The surface our antibody covers is mostly helical, rich in acidic side chains and bordered by loops and a little strand. It belongs to a threonine dehydratase from Bacillaceae, possibly just one domain of it. Every structure you'll meet, and every gain, loss or tie, is computed rather than measured.

Here is the target: MEYLLKSKSSAIPCLIEADPGSNLYMIRSADTSGQGFNTKEELIQWVEENWNPEDFEDPEELKQAIRRISAD

And here is our starting Fv: VH: QVQLVESGGGLVKPGGSLRLSCVSSGFTVSDYGTSWVRQAPGGGLEWVANIQAGTGAIYYVDSVKGRFTSSRDNTKNSLFLQLNSLRAEDTGIYYCTRRAPSNANWGQGTLVTVSS VL: DVVLTQSPLSLPVILGQPASISCRSSQSVVYTEDSTRLNWFQQRPGQSPRRLIYKVSNRASGVPERFSGSGSGTDFTLEISRVEAEDVGIYYCMQTVQRPYTFGQGTKVEIK

The two are predicted to dock like this:
């Protein structure tokens, strides 16, 4: 699953990719850099720690992405 | 091993300026949100500024807006805080921090004293 | 702004006995229903703060099992099940749900 999240401060969206079938957990930042994680729990913890919903144009999209990844 | 080392603190008169540095190692500074937090002589902690992970957007507490400028140099794996128009209430220990879910995310701090 | 109020501000403790610190938030610190952004930090004498607890009840890596966090709504508690000499210091709660991020006033823990 891929989640494109538009921040208030950048024209380039942030990306969350979470695919349990291939054990692929990563983010791509607005500067196009990427960071991988070994587990969905590590990905979720990083996102919750580093991305505030108030910083995104649609805060509920970020929250829903976290809920969907967590439920997987 | 993650390390953050602050420097550049000192004694200055009100209205003076200082430039704080934070040299980081053991992680890529752009992979995490980073913050400056200060500690007043009475022990109180105050978040001062952060650089948002992913976007690089920079946020400040209202009391320092227009006086302090936070920045990051990825080629030096370093953070900076320019302190201008310093006031006595800015006195404290300044820490740089990394926003990660571990307990090893704070430097040792650098002391800023603003006094006549 | 979210105001965090700690109680007590000074806590004399007896080695080997339990200790408890309260933190109250002036408003919700919930990120999602599964994530409340309430943290606890410890600052030993002469050291920088370190995180003990994140998301109300999760111990950070390397934190001893004698530390636990609990709470819901706006009321949160840090517990030390058996106080050790190394637990002396100042404890802070912190919220990161909205800017400005804020700390409680601190609770100074001392051995009686």
């Amino acid at each position: 699953m891929e989640y494109l999240l538009k921040s208030k401060s950048s024209a380039i969206p942030c990306l969350i990719e979470a695919d349990p079938g291939s054990n692929l957990y990563m983010i791509r930042s607005a500067d196009t850099s990427g960071q991988g994680f070994n587990t969905k729990e590590e990905l979720i913890q990083w996102v919750e720690e580093n991305w505030n919903p108030e910083d995104f144009e649609d805060p509920e999209e970020l929250k829903q992405a976290i809920r969907r990844i967590s439920a997987d | 091993q993650v390390q953050l080392v602050e420097s550049g603190g000192g004694l200055v008169k009100p209205g003076g300026s200082l430039r704080l540095s934070c040299v980081s190692s053991g992680f890529t500074v752009s992979d995490y949100g980073t913050s400056w937090v200060r500690q007043a002589p009475g022990g109180g902690l105050e978040w001062v500024a952060n650089i948002q992970a992913g976007t690089g957007a920079i946020y400040y507490v209202d009391s320092v807006k227009g006086r302090f400028t936070s920045s990051r140099d990825n080629t030096k794996n370093s953070l900076f805080l320019q302190l201008n128009s310093l006031r006595a209430e800015d006195t404290g220990i300044y820490y740089c921090t990394r926003r990660a879910p571990s307990n090893a995310n704070w430097g040792q701090g650098t002391l800023v004293t603003v006094s006549s | 702004d979210v105001v965090l109020t700690q109680s007590p501000l000074s806590l004399p403790v007896i080695l080997g006995q339990p200790a408890s610190i309260s933190c109250r938030s002036s408003q919700s610190v919930v990120y999602t229903e599964d994530s409340t952004r309430l943290n606890w930090f410890q600052q030993r004498p002469g050291q920088s703060p370190r995180r003990l607890i994140y998301k109300v009840s999760n111990r950070a890596s390397g934190v001893p099992e004698r530390f636990s966090g609990s709470g819901s709504g706006t009321d949160f508690t840090l517990e030390i099940s058996r106080v050790e000499a190394e637990d002396v210091g100042i404890y802070y709660c912190m919220q990161t749900v909205q800017r400005p991020y804020t700390f409680g006033q601190g609770t100074k823990v001392e051995i009686k």

Numbering runs sequentially along each chain, and antibody residues are labelled heavy-chain or light-chain. Each round mutates the best design so far, which I'll call the template.

## Round 1: CDR-H3 and CDR-L1

The variant with heavy-chain Pro101Val and light-chain Ser35Asp is predicted to be a far weaker binder than the template. The proline rests against the target's Gln45, and the serine hydrogen-bonds to its Glu48. The variant has no reliable pose, so we can only infer: aspartate may repel that glutamate, or losing proline may loosen the loop. We discard both.

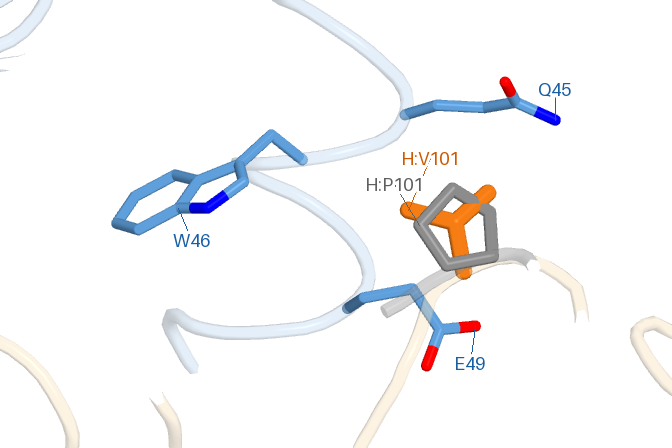
Heavy-chain Pro101Val near target Gln45, Trp46 and Glu49, with the old side chain gray, the new one orange and target residues blue. Only one of the repeated predictions is pictured each time, with dashes for its possible hydrogen bonds; only those that persist from model to model count as bonds in the text.

## Round 2: CDR-H1 and CDR-H2

After heavy-chain Asp31Asn and Gln52Pro, the modelled interface is plausibly about as stable as before. Asparagine keeps aspartate's hydrogen bonds to the target's Gln35 and Trp46, which come from the backbone. Proline gives up glutamine's bond to target Asp55, so that contact looks dispensable. The template stays.

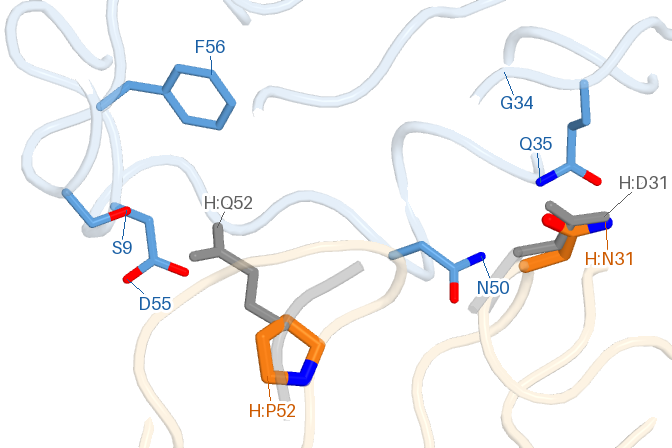
Heavy-chain Asp31Asn and Gln52Pro with target Gln35, Asn50 and Asp55.

## Round 3: Light-chain arginines

Consider light-chain Arg37Tyr with Arg99Tyr. Predicted affinity is sharply lowered. In the template, the first arginine hydrogen-bonds to the backbone of target Glu48 and Glu49, while the second forms salt bridges with Glu54 and Asp55. The variant cannot be placed with confidence. Lost charge pairing or bulky rings could be responsible, and we keep neither mutation.

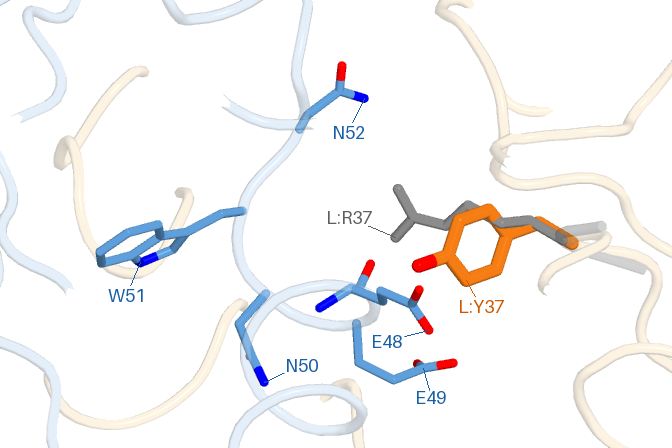
Light-chain Arg37Tyr beside target Glu48 through Asn52.

## Round 4: CDR-L2

Engineered into the template, light-chain Lys55Arg is predicted to loosen binding. The lysine forms a salt bridge with target Glu48, and the arginine variant finds no dependable pose. The charge is unchanged, so perhaps the broader guanidinium group fits poorly. Lysine stays.

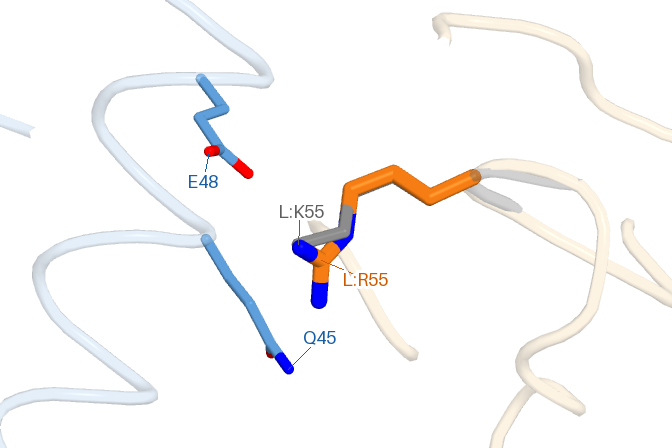
Light-chain Lys55Arg laid onto the template's pose, near target Gln45 and Glu48.

## Round 5: CDR-L1 and CDR-L3

The predicted change in binding for light-chain Arg37Tyr with Val97Gly is a large decrease. Arginine's bonds to the target backbone are again at stake, while the valine only grazes target Glu54. No trustworthy pose emerges. Tyrosine at 37 now features in two losses, which is suspicious, though it is never tested alone. We drop the pair.

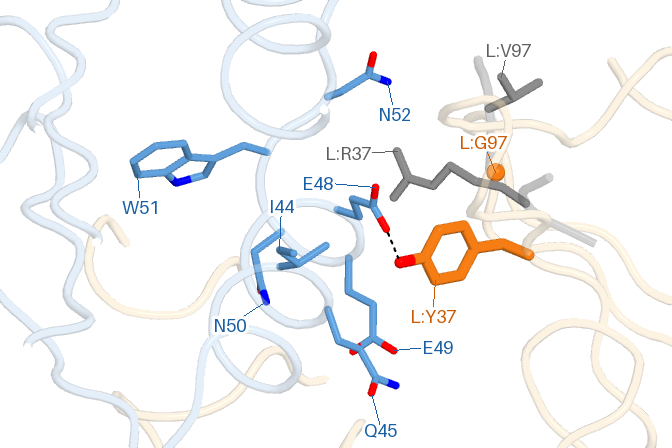
Light-chain Arg37Tyr and Val97Gly with target Glu48 through Asn52.

## Round 6: A pair of tyrosines

The light-chain Glu33Tyr and Gln98Tyr variant is expected to bind far more weakly than the template. The glutamate lies against target Arg67 in a salt bridge, whereas the glutamine merely brushes target Glu54. Losing that charge pair is a reasonable explanation, but the pose is uncertain and either ring could contribute. Neither goes forward.

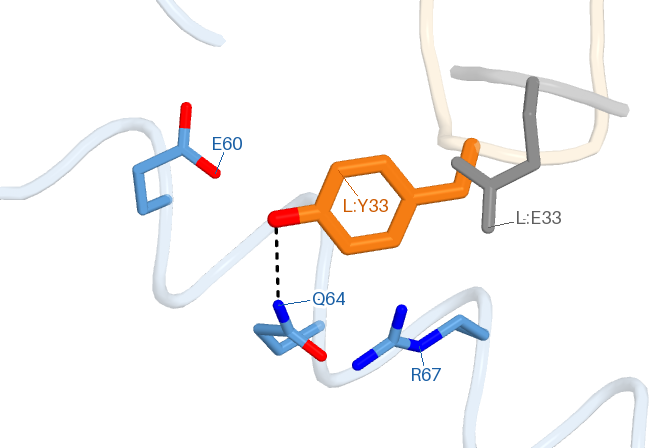
Light-chain Glu33Tyr near target Glu60, Gln64 and Arg67.

## Round 7: Light-chain 37 and 97

With light-chain Arg37Met and Val97Leu, the modelled interface is plausibly much more stable. Methionine trades arginine's hydrogen bonds for packing against target Glu48. Remember that glutamate has a nonpolar stem beneath its charge. Leucine reaches target Pro53, and its backbone bonds to Asn52. Elsewhere, heavy-chain Pro101 gains contact with target Trp46.

So arginine at 37 is replaceable, and a flexible chain may fit where a rigid ring does not. The mutations share the credit, and both enter the template.

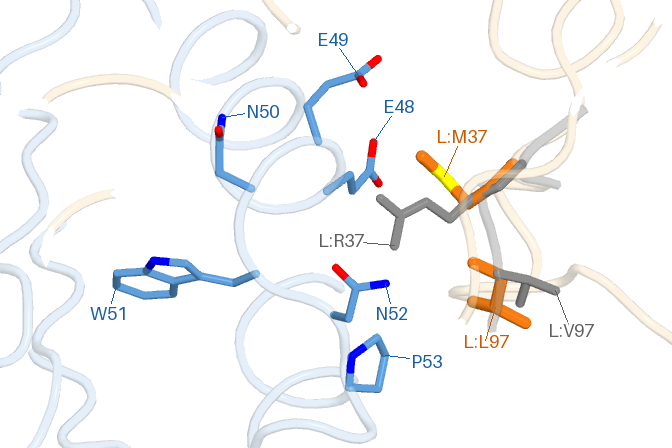
Light-chain Arg37Met and Val97Leu with target Glu48 through Pro53.

## Round 8: Light-chain 35

Now take light-chain Ser35Ala. Predicted affinity is raised. Serine's hydrogen bond to target Glu48 gives way to simple packing by alanine. Burying a hydroxyl costs it its water, and that bond may not repay the cost. A preference for a small nonpolar group would also fit the earlier loss involving aspartate. Alanine joins the template.

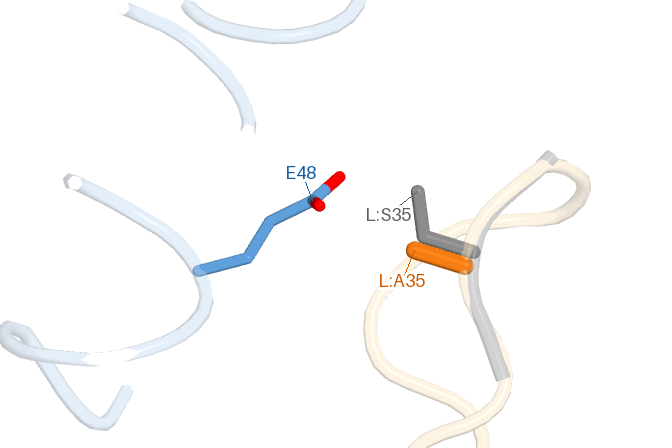
Light-chain Ser35Ala beside target Glu48.

## Round 9: CDR-H2 and CDR-L1

Introducing heavy-chain Gly54Ile and light-chain Tyr31Asn greatly loosens predicted binding. The glycine skims target Ser29, Asp31 and Ser33. The tyrosine lies against target Glu48, Pro53, Leu62 and Lys63, and hydrogen-bonds to the backbone of Trp51. With no credible pose, we can't tell whether isoleucine crowds its site, asparagine underfills its own, or both. We leave them behind.

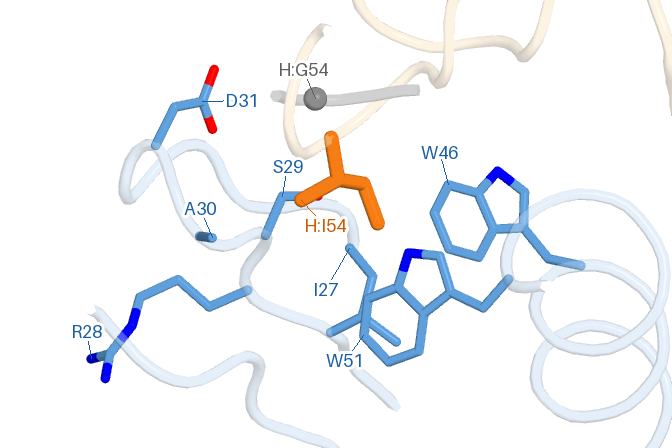
Heavy-chain Gly54Ile laid onto the template's pose, near target Ser29, Ala30, Asp31 and Trp51.

## Round 10: The hydroxyl at light-chain 31

For light-chain Tyr31Phe, the computed change in binding is essentially none. Phenylalanine loses the hydrogen bond to target Trp51 but keeps all the ring's packing. The ring, we infer, matters more than the hydroxyl. The template retains tyrosine.

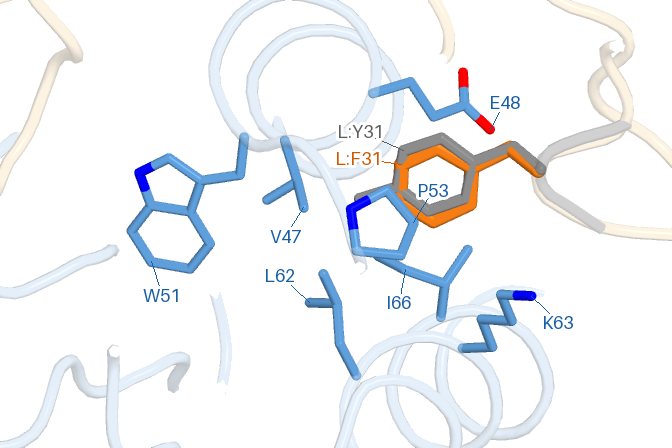
Light-chain Tyr31Phe among target Glu48, Trp51, Pro53, Leu62 and Lys63.

## Round 11: A charge at light-chain 31

The light-chain Tyr31Arg variant is a far weaker binder in the prediction. Arginine hydrogen-bonds to target Asn52 and the backbone of Glu48, but of the ring's packing it keeps only Pro53. Light-chain Ala35 and Met37 also lose their hold on target Glu48. New polar bonds apparently can't replace a well-filled hollow, so we pass.

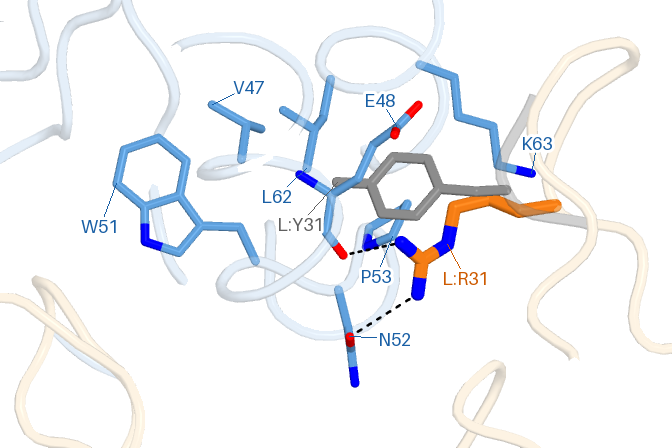
Light-chain Tyr31Arg with target Glu48, Asn52 and Pro53.

## Round 12: Heavy-chain 101 and light-chain 31

After heavy-chain Pro101Ser and light-chain Tyr31Leu, the modelled interface is plausibly less stable. Serine stays against target Gln45 but lacks proline's contact with Trp46. Leucine preserves much of the ring's packing and reaches target Ile66, yet misses Leu62 and the bond to Trp51. Either change may leave a gap, and neither is kept.

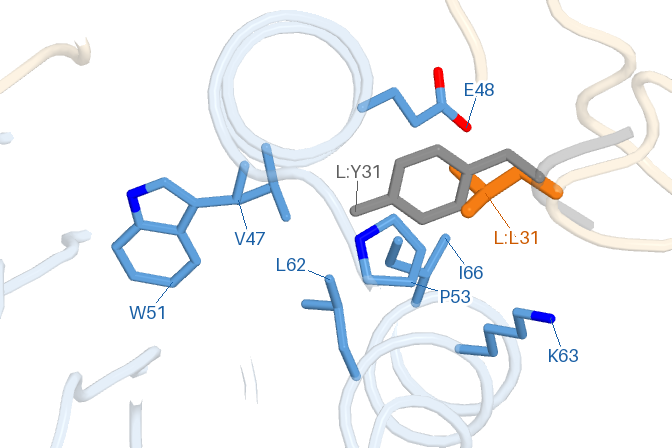
Light-chain Tyr31Leu among target Glu48, Pro53, Leu62, Lys63 and Ile66.

## Round 13: An amide at light-chain 31

Consider light-chain Tyr31Gln. Expected affinity falls steeply. Of tyrosine's partners, glutamine keeps only target Pro53. The pose shifts, and light-chain Thr32, Leu97 and Tyr101 lose packing too. This suggests the ring helps seat the surrounding loops, so tyrosine remains.

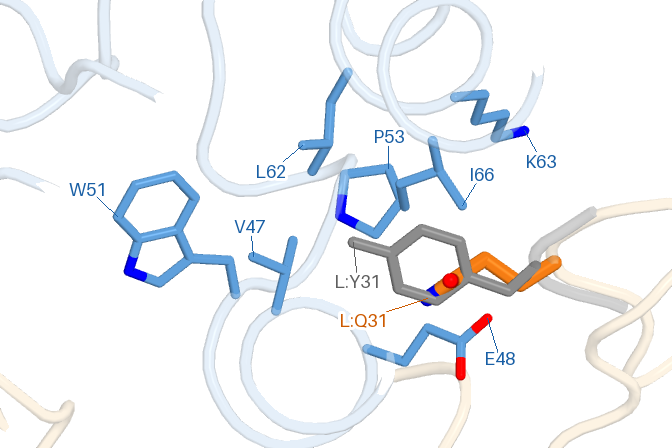
Light-chain Tyr31Gln near target Glu48, Pro53 and Leu62.

## Round 14: Heavy-chain 54 and light-chain 31

Built into the template, heavy-chain Gly54Ser with light-chain Tyr31Phe preserves predicted binding. Where glycine hardly makes contact, serine touches target Trp51 and forms a backbone hydrogen bond with Ala30. Phenylalanine again keeps the ring's packing. Since it is neutral alone, serine seems tolerated, though its added contacts bring no evident gain. The template is unchanged.

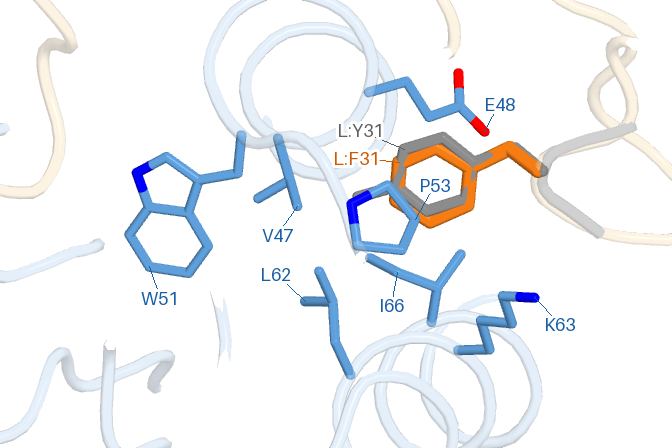
Light-chain Tyr31Phe with target Glu48, Pro53, Leu62 and Lys63.

## Round 15: CDR-H1

For heavy-chain Gly33Asn with Thr34Leu, the predicted change in binding is an increase. Asparagine retains glycine's backbone bond to target Asn50, then adds packing and a side-chain bond to that residue's backbone. Heavy-chain Gln52 now bonds there too. Neither threonine nor leucine at 34 holds a lasting target contact. Asparagine is the more visible explanation, but leucine could help by shaping the loop. We keep both.

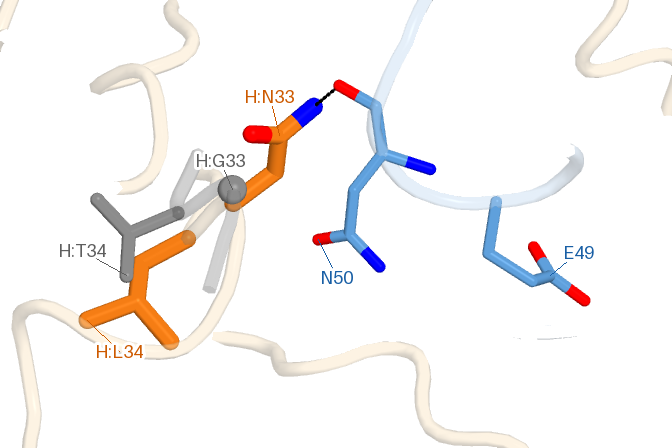
Heavy-chain Gly33Asn and Thr34Leu near target Glu49 and Asn50.

## What the target asks for

Our best design combines light-chain Ser35Ala, Arg37Met and Val97Leu with heavy-chain Gly33Asn and Thr34Leu. It has a confidently modelled interface and is predicted to bind far better than the start.

Here is its sequence: VH: QVQLVESGGGLVKPGGSLRLSCVSSGFTVSDYNLSWVRQAPGGGLEWVANIQAGTGAIYYVDSVKGRFTSSRDNTKNSLFLQLNSLRAEDTGIYYCTRRAPSNANWGQGTLVTVSS VL: DVVLTQSPLSLPVILGQPASISCRSSQSVVYTEDATMLNWFQQRPGQSPRRLIYKVSNRASGVPERFSGSGSGTDFTLEISRVEAEDVGIYYCMQTLQRPYTFGQGTKVEIK

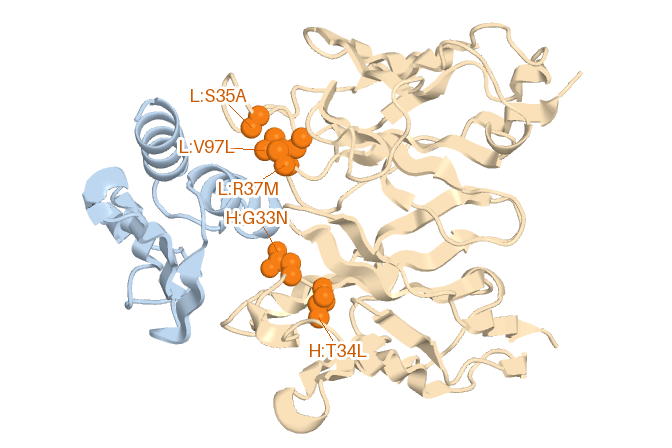
The final complex, with the target pale blue, the antibody pale orange and side chains that differ from the start as orange spheres.

The predictions favor nonpolar packing around target Glu48 and Pro53, despite the acidic surface. That means an aromatic ring at light-chain 31 and alanine at 35, with methionine at 37 and leucine at 97 supported as a pair. On the heavy chain, they favor asparagine at 33 against target Asn50, accompanied by leucine at 34, and keeping Pro101 against target Gln45 and Trp46.

They also favor keeping the charge pairs: light-chain Lys55 with target Glu48 and, on less direct evidence, light-chain Glu33 with target Arg67 and light-chain Arg99 with target Asp55.

The clearest things to avoid are arginine or glutamine at light-chain 31 and arginine at light-chain 55. Tyrosine at light-chain 37, aspartate at light-chain 35 and isoleucine at heavy-chain 54 are suspect, though tested only alongside other mutations. In these models, filling the surface snugly generally counts for more than adding hydrogen bonds.